Fitting a helical minibinder to an aromatic patch on CHCHD7

A patch of oily side chains bordered by charges poses two problems for a binder, which must cover the nonpolar surface with groups of matching shape while accommodating the polar rim. Such a site lay on the target here, coiled-coil-helix-coiled-coil-helix domain-containing protein 7 (CHCHD7) from Rhipicephalinae.

Target sequence: MMTGTSMKTQSLEHAAEQRNNNPCFKEQKLSMKCLEDNGYDYDRCQVYFENFKACKGFWLAIVKDRRKKGIHPALPPLEERDSIKQEYLKQEAQRRRSSGQPGS

Starting minibinder, 92 residues: SMKAVDELIGLAKKIDSATIKEQAEITDSAVHISEKFDSDTAKEIAKELEKALDDLAEAYQFGGKEEQEKVLKSAKKTVKKLIKQMLLYLFV

Modelled complex:
Amino acid sequence: MMTGTSMKTQSLEHAAEQRNNNPCFKEQKLSMKCLEDNGYDYDRCQVYFENFKACKGFWLAIVKDRRKKGIHPALPPLEERDSIKQEYLKQEAQRRRSSGQPGS
Amino acid sequence: SMKAVDELIGLAKKIDSATIKEQAEITDSAVHISEKFDSDTAKEIAKELEKALDDLAEAYQFGGKEEQEKVLKSAKKTVKKLIKQMLLYLFV
Repeated sequence: MMTGTSMKTQSLEHAAEQRNNNPCFKEQKLSMKCLEDNGYDYDRCQVYFENFKACKGFWLAIVKDRRKKGIHPALPPLEERDSIKQEYLKQEAQRRRSSGQPGS
Repeated sequence: SMKAVDELIGLAKKIDSATIKEQAEITDSAVHISEKFDSDTAKEIAKELEKALDDLAEAYQFGGKEEQEKVLKSAKKTVKKLIKQMLLYLFV
């Protein structure tokens, strides 16, 4: 049986590991906050749900690509995530220009 | 499905005013809904809901007034969180 101090320390370590293992933890929390703040009127929260869904889809794609390339860990460490996201967004913008979508 | 979403929302709205007996009923209903879905996410939510239900039942059956109030307050917070997680599972 763990001591009270040891259990509290392990709880904090577990919460930190959950955030590290869930790159969309903030987006999930914002979605749940919206539901509570708006009396579970999910129509008012669709922007938050779409953002959470987009976040999950993005990181799933990154993980799948890294697994194919044999890169470990498949989920990028926390300190690399901002740069990986920025590089991906830059590449997506360039692909749209290369696909010939006309400007105004 | 929309039926499960409507049921979960109904349960969530009952939590704030629930007695310990009513909270156990809400929690049991949420377990039943969660068990209808065959996914790791839904299974984990169901297990956590069952834990909360066990704590409520034990406090109701063997606990004094202070223990019942403590367990009820904790269960309301936990079950509300779990229902929101289930709703997100269904929406996303």

The target's helices supplied the nonpolar M32, L35, F49 and F52 and the aromatic Y42, while a loop added Y40. Around them lay S31, the acidic E36 and the basic K53 and K56. The binder met the two tyrosines with helix 1 and spanned the wider patch with helix 4 and its terminal residue. All structures and effects described here were computed by a model that predicts and rates interfaces, and none was measured. Each variant made one swap in the running best, initially the starting design.

The first variant, A12V, enlarged an alanine in binder helix 1 that rested against target Y40. The swap was expected to hurt. The model found no reliable placement for the variant, so its contacts were unknown, but a branched valine may have needed more room than the tyrosine ring allowed.

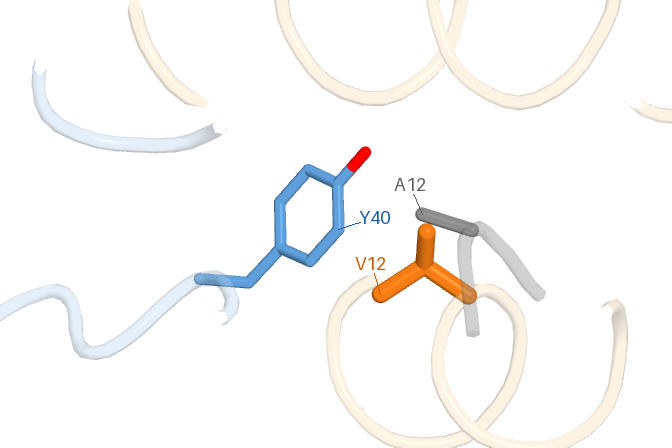
The A12V swap beside target Y40, with the old side chain in gray, the new one in orange and the target in blue. Only one of the repeated predictions is pictured each time, with dashes for its possible hydrogen bonds; the text counts only contacts that most of the models share.

A52V made the same exchange in binder helix 3, at an alanine with no consistent contact with the target. By the model, this variant was much less likely to bind, and its position was uncertain. Interface contacts did not explain the loss; the added bulk may have disturbed the binder's own fold.

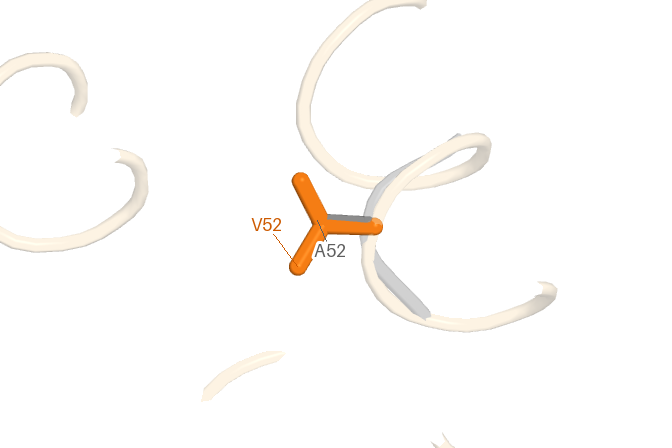
A52V overlaid on the earlier pose, with no target residue near enough to draw.

F91D put aspartate in place of a helix 4 phenylalanine that lay against target Y42 and F49. It was expected to hurt badly, and no dependable complex emerged. A short carboxylate probably could not cover those rings, and burying its charge between them would have meant a costly loss of water.

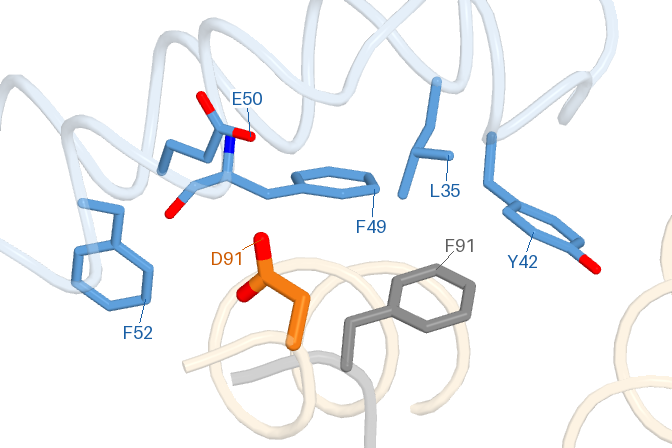
F91D overlaid on the earlier pose, near target L35, Y42, F49 and F52.

K84G removed the side chain of a helix 4 lysine that touched target M32 and Y40 and formed a salt bridge with E36. Binding became less likely, by the model, which could not settle on a bound arrangement. Glycine offered nothing to replace the lysine's hydrocarbon stem, and its flexibility may also have weakened the helix.

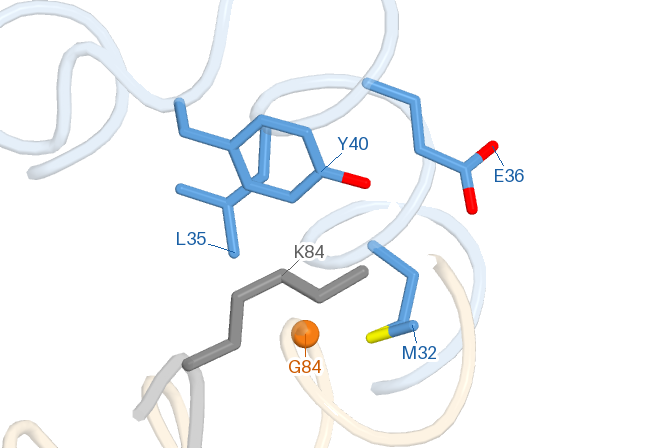
K84G among target M32, L35, E36 and Y40.

One turn earlier in the same helix, K80M replaced a lysine that only grazed target E36 and Y40. The model made this variant far less likely to bind and could not place it reliably. Such slight contacts hardly accounted for so large a loss, although the positive charge may have attracted E36 without close packing.

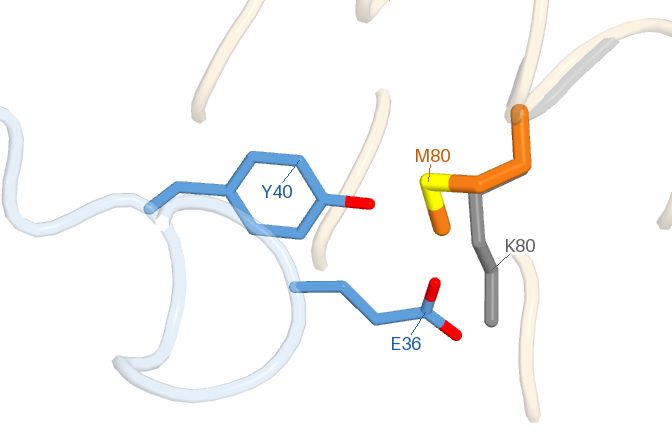
K80M overlaid on the earlier pose, beside target E36 and Y40.

L88V shortened a helix 4 leucine that sat among target S31, M32, F49 and F52. This swap was expected to help, and it became the running best. Valine kept all those partners except M32. Meanwhile, binder L87 gained packing against target Y42, and both L87 and F91 gained backbone hydrogen bonds to that tyrosine. The smaller side chain seemingly let the helix settle more favorably.

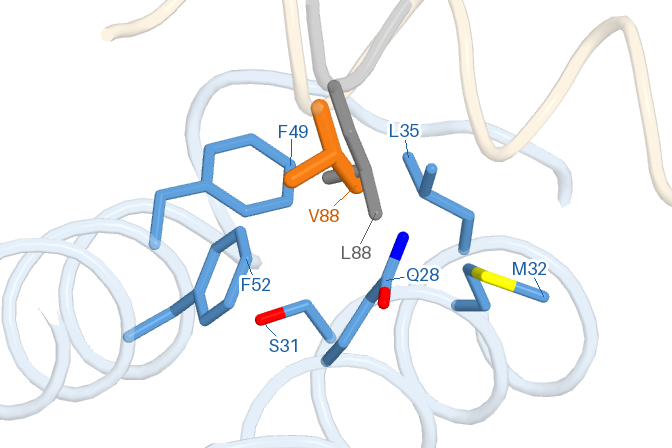
L88V surrounded by target S31, M32, L35, F49 and F52.

With V88 carried forward, L87M altered the neighboring binder leucine, which touched target L35 and Y42 and made one of the new hydrogen bonds. The change was expected to hurt severely, and the model gave no trustworthy pose. Methionine was also nonpolar, so the likely difficulty was its longer, more flexible, unbranched shape.

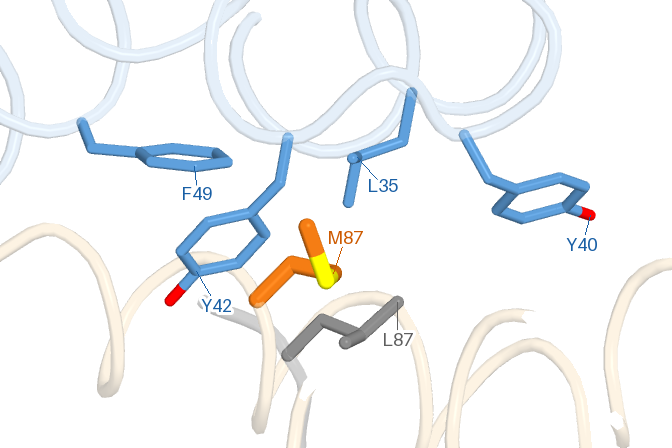
L87M overlaid on the earlier pose, near target L35, Y40, Y42 and F49.

I9K introduced a charge in binder helix 1, where isoleucine leaned on target Y40. By the model, binding was much less likely. No clear interface remained to inspect, but lysine was plausibly a poor substitute for a compact nonpolar group covering the ring, even with target aspartates nearby.

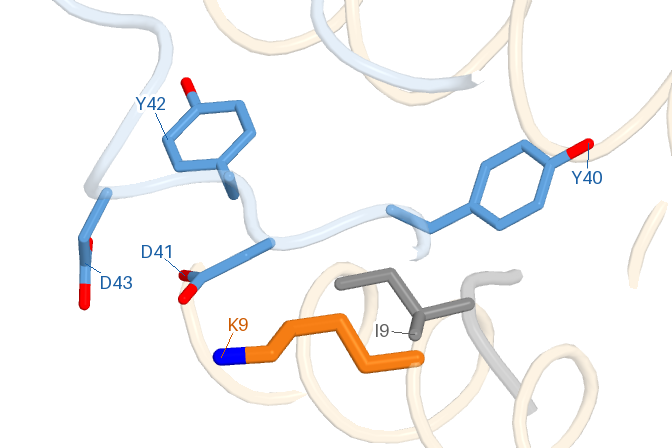
I9K beside target Y40, D41, Y42 and D43.

Q85Y placed an aromatic ring on helix 4, where glutamine touched target M32. It was expected to hurt greatly. Tyrosine still met M32, but the binder shifted. Binder V88, Y89 and V92 gained contacts with target M32, Q28 and F49, respectively, while K80 lost the salt bridge it had by then formed with E36, K84 left L35, and F91 lost its backbone hydrogen bond to Y42. The added packing apparently did not repay those losses.

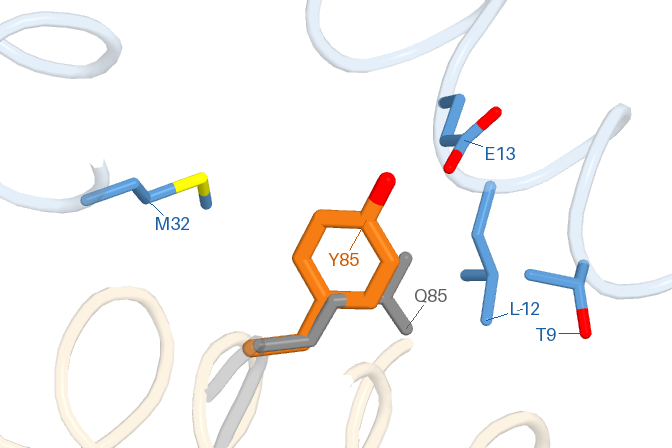
Q85Y with the earlier binder overlaid on the new pose, near target T9, L12, E13 and M32.

Q85K exchanged the same glutamine beside target M32 for lysine. This variant was also far less likely to bind, by the model, and had no well-defined pose. An extra positive charge next to binder K84 may have been unfavorable, though there were no contacts to confirm this.

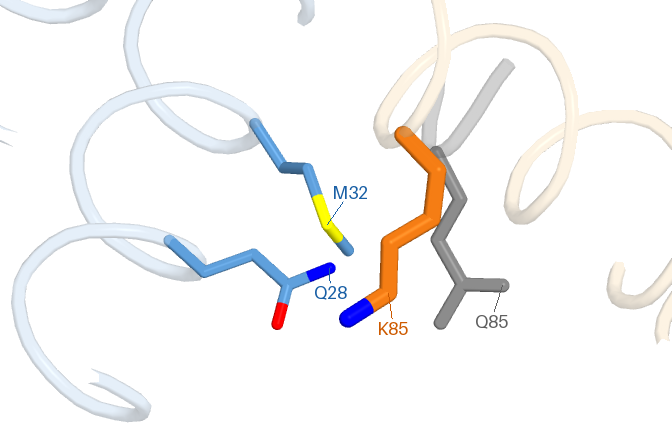
Q85K overlaid on the earlier pose, beside target Q28 and M32.

K84F substituted phenylalanine for the binder lysine that now touched target M32, L35 and Y40 while pairing with E36. The swap was expected to do considerable harm, and the complex was left uncertain. A broad, rigid ring perhaps could not fit the space that the slender lysine had occupied.

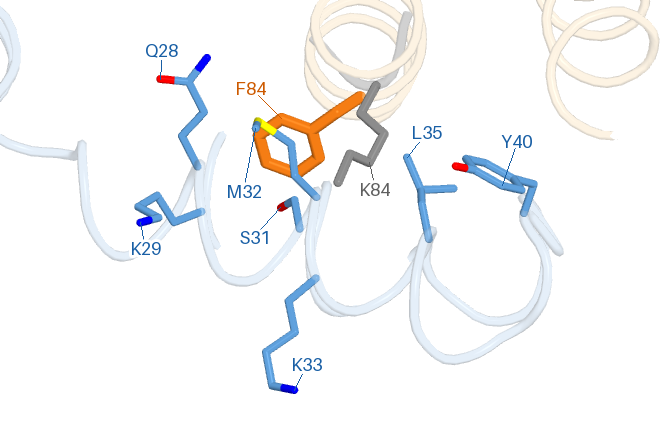
K84F overlaid on the earlier pose, with target residues including M32, L35 and Y40.

K80W put tryptophan where the binder lysine formed its salt bridge with target E36. The model judged binding much less likely and offered no secure placement. Since both methionine and tryptophan had fared poorly here, the position probably depended on its charge more than on nonpolar surface.

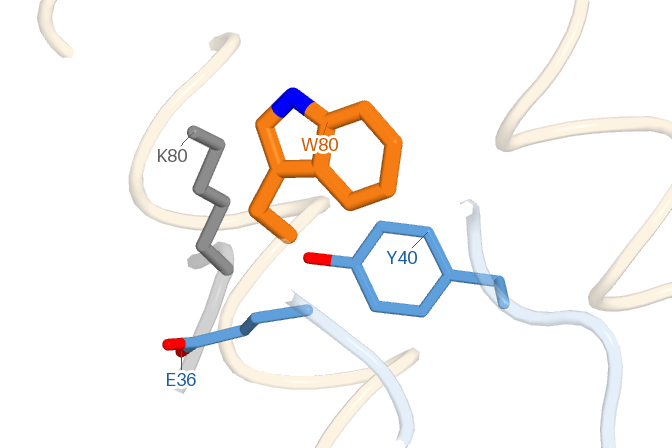
K80W next to target E36 and Y40.

K84L returned to the binder lysine that lay across target M32, L35 and Y40 and bridged to E36. By the model, this variant was more likely to bind, and it became the running best. Leucine gave up the salt bridge but packed against all four residues. Binder M2 gained contact with target Y42, and binder K13 and L87 with Y40, although L87 lost L35 and both its interactions with Y42. A medium-sized aliphatic group seemed to suit a space that glycine left empty and phenylalanine may have overfilled.

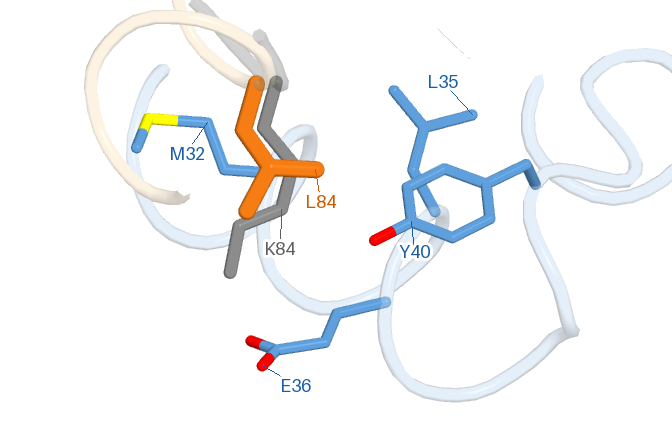
K84L among target M32, L35, E36 and Y40.

In the design carrying L84 and V88, M2A trimmed the helix 1 methionine that reached target Y42. This was expected to hurt substantially. Alanine made no lasting contact with the target, which suggested that methionine's reach mattered even so close to the end of the chain.

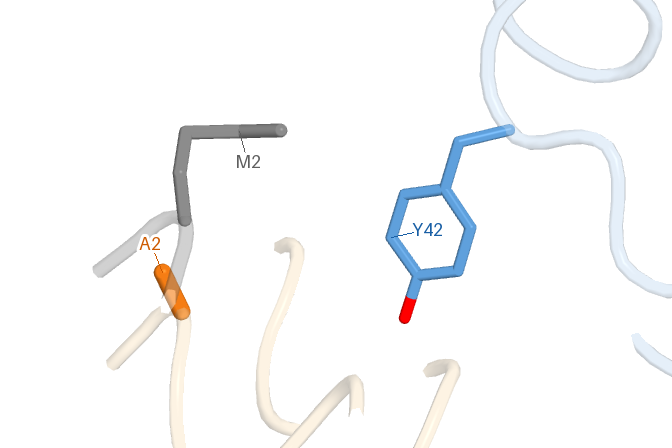
M2A beside target Y42.

V88W greatly enlarged the binder valine nestled against target S31, M32 and F52. Binding was far less likely, by the model. Tryptophan kept those partners, added Q28 and L35, and hydrogen bonded to S31, but binder K13 lost target Y40 and binder Q85 lost M32. The large ring may have propped the surfaces apart, consistent with the earlier preference for valine over leucine.

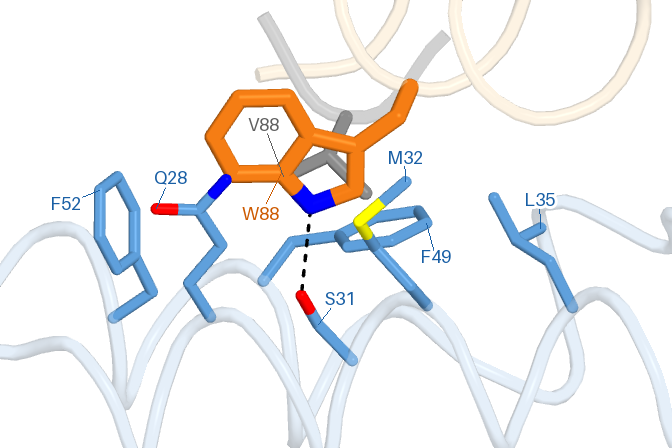
V88W surrounded by target Q28, S31, M32, L35, F49 and F52.

Q85W tried tryptophan in place of the binder glutamine on target M32. The swap was expected to hurt markedly. The M32 contact survived, binder L87 moved from target Y40 to L35, and binder E44 gained a hydrogen bond to target Q18. These changes did not readily explain the size of the loss.

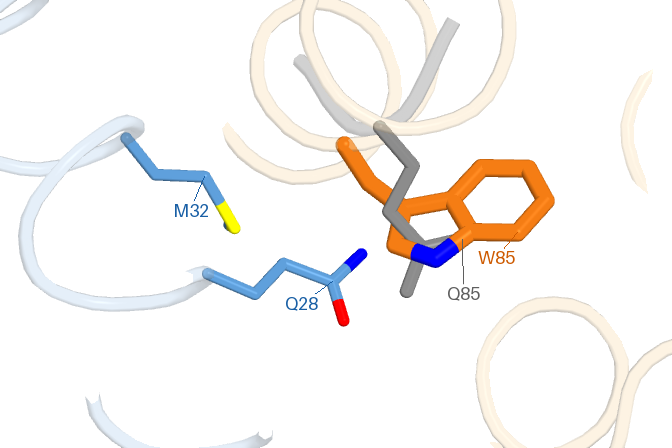
Q85W beside target Q28 and M32.

Q85I replaced that glutamine, still against target M32, with a branched nonpolar residue. The model again made binding much less likely. Isoleucine retained M32 and binder V92 gained a backbone hydrogen bond to target K56, but binder M2 and F91 lost target Y42 and F49, respectively. With aromatic, charged and aliphatic replacements all disfavored, glutamine's neutral, flexible, polar side chain appeared well suited to this position.

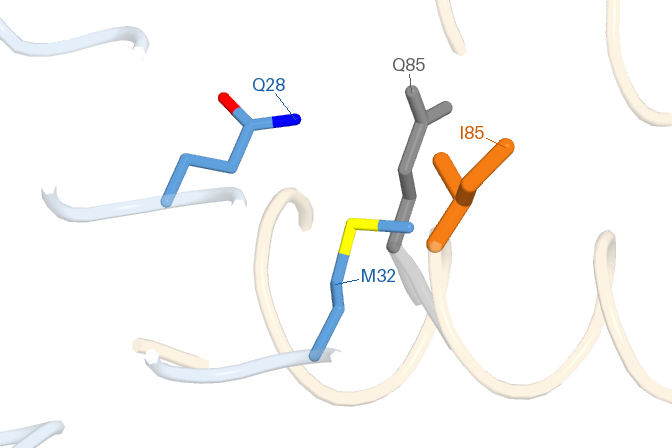
Q85I beside target Q28 and M32.

F91L exchanged the binder ring lying on target Y42 and F49 for leucine. It was expected to help and was carried into the running best. Leucine held both aromatic partners and also reached target L35. Taken with the aspartate result, this implied that the position needed nonpolar packing, which a smaller branched group could supply with a better fit than a flat ring.

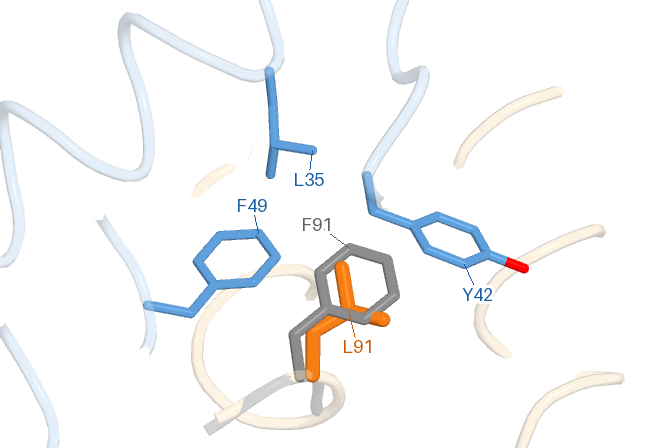
F91L among target L35, Y42 and F49.

V92A shortened the binder's terminal residue, just beyond helix 4, which touched target F49, F52 and K53. By the model, the variant was about as likely to bind as the running best, and valine was retained. Alanine kept both phenylalanines and lost K53, suggesting that the lysine contact contributed little.

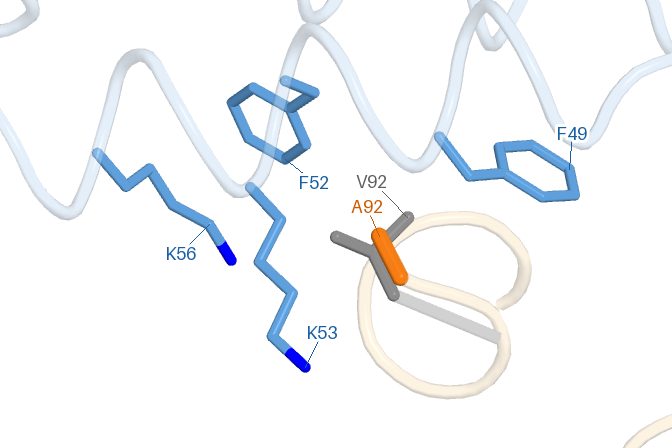
V92A near target F49, F52, K53 and K56.

The best design overall combined L88V, K84L and F91L. Its interface was predicted with confidence, and by the model it was far more likely to bind than the starting design.

Final sequence: SMKAVDELIGLAKKIDSATIKEQAEITDSAVHISEKFDSDTAKEIAKELEKALDDLAEAYQFGGKEEQEKVLKSAKKTVKKLILQMLVYLLV

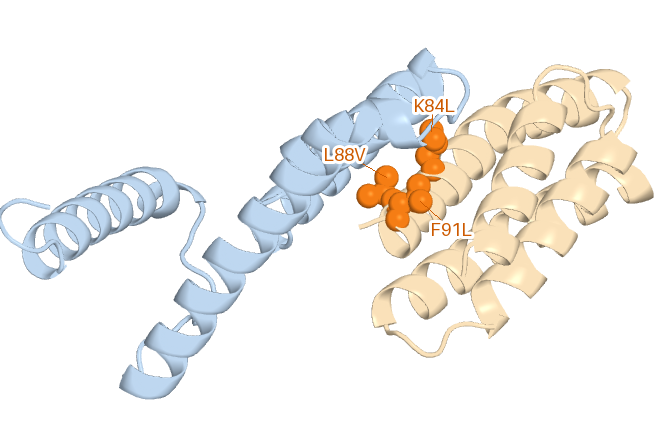
The final complex, with the target in pale blue, the binder in pale orange and the side chains changed from the start as orange spheres.

For this target, the predictions favored a helix 4 face of modestly sized aliphatic side chains: leucine at 84 against target M32, L35, E36 and Y40, valine at 88 against S31, M32 and F52, and leucine at 91 against L35, Y42 and F49. At each of these positions, the aromatic alternative fared worse. Around that core they favored keeping binder L87, the neutral polar Q85 beside target M32, and a positive K80 opposite target E36. On helix 1, they favored a long M2, a nonpolar I9 and a small A12 to cover the target's tyrosines, while the terminal position 92 accepted either valine or alanine. They argued against charge at binder positions 9 and 91, glycine at 84, and added bulk at 12, 52, 85 and 88, even where a larger side chain touched more of the target.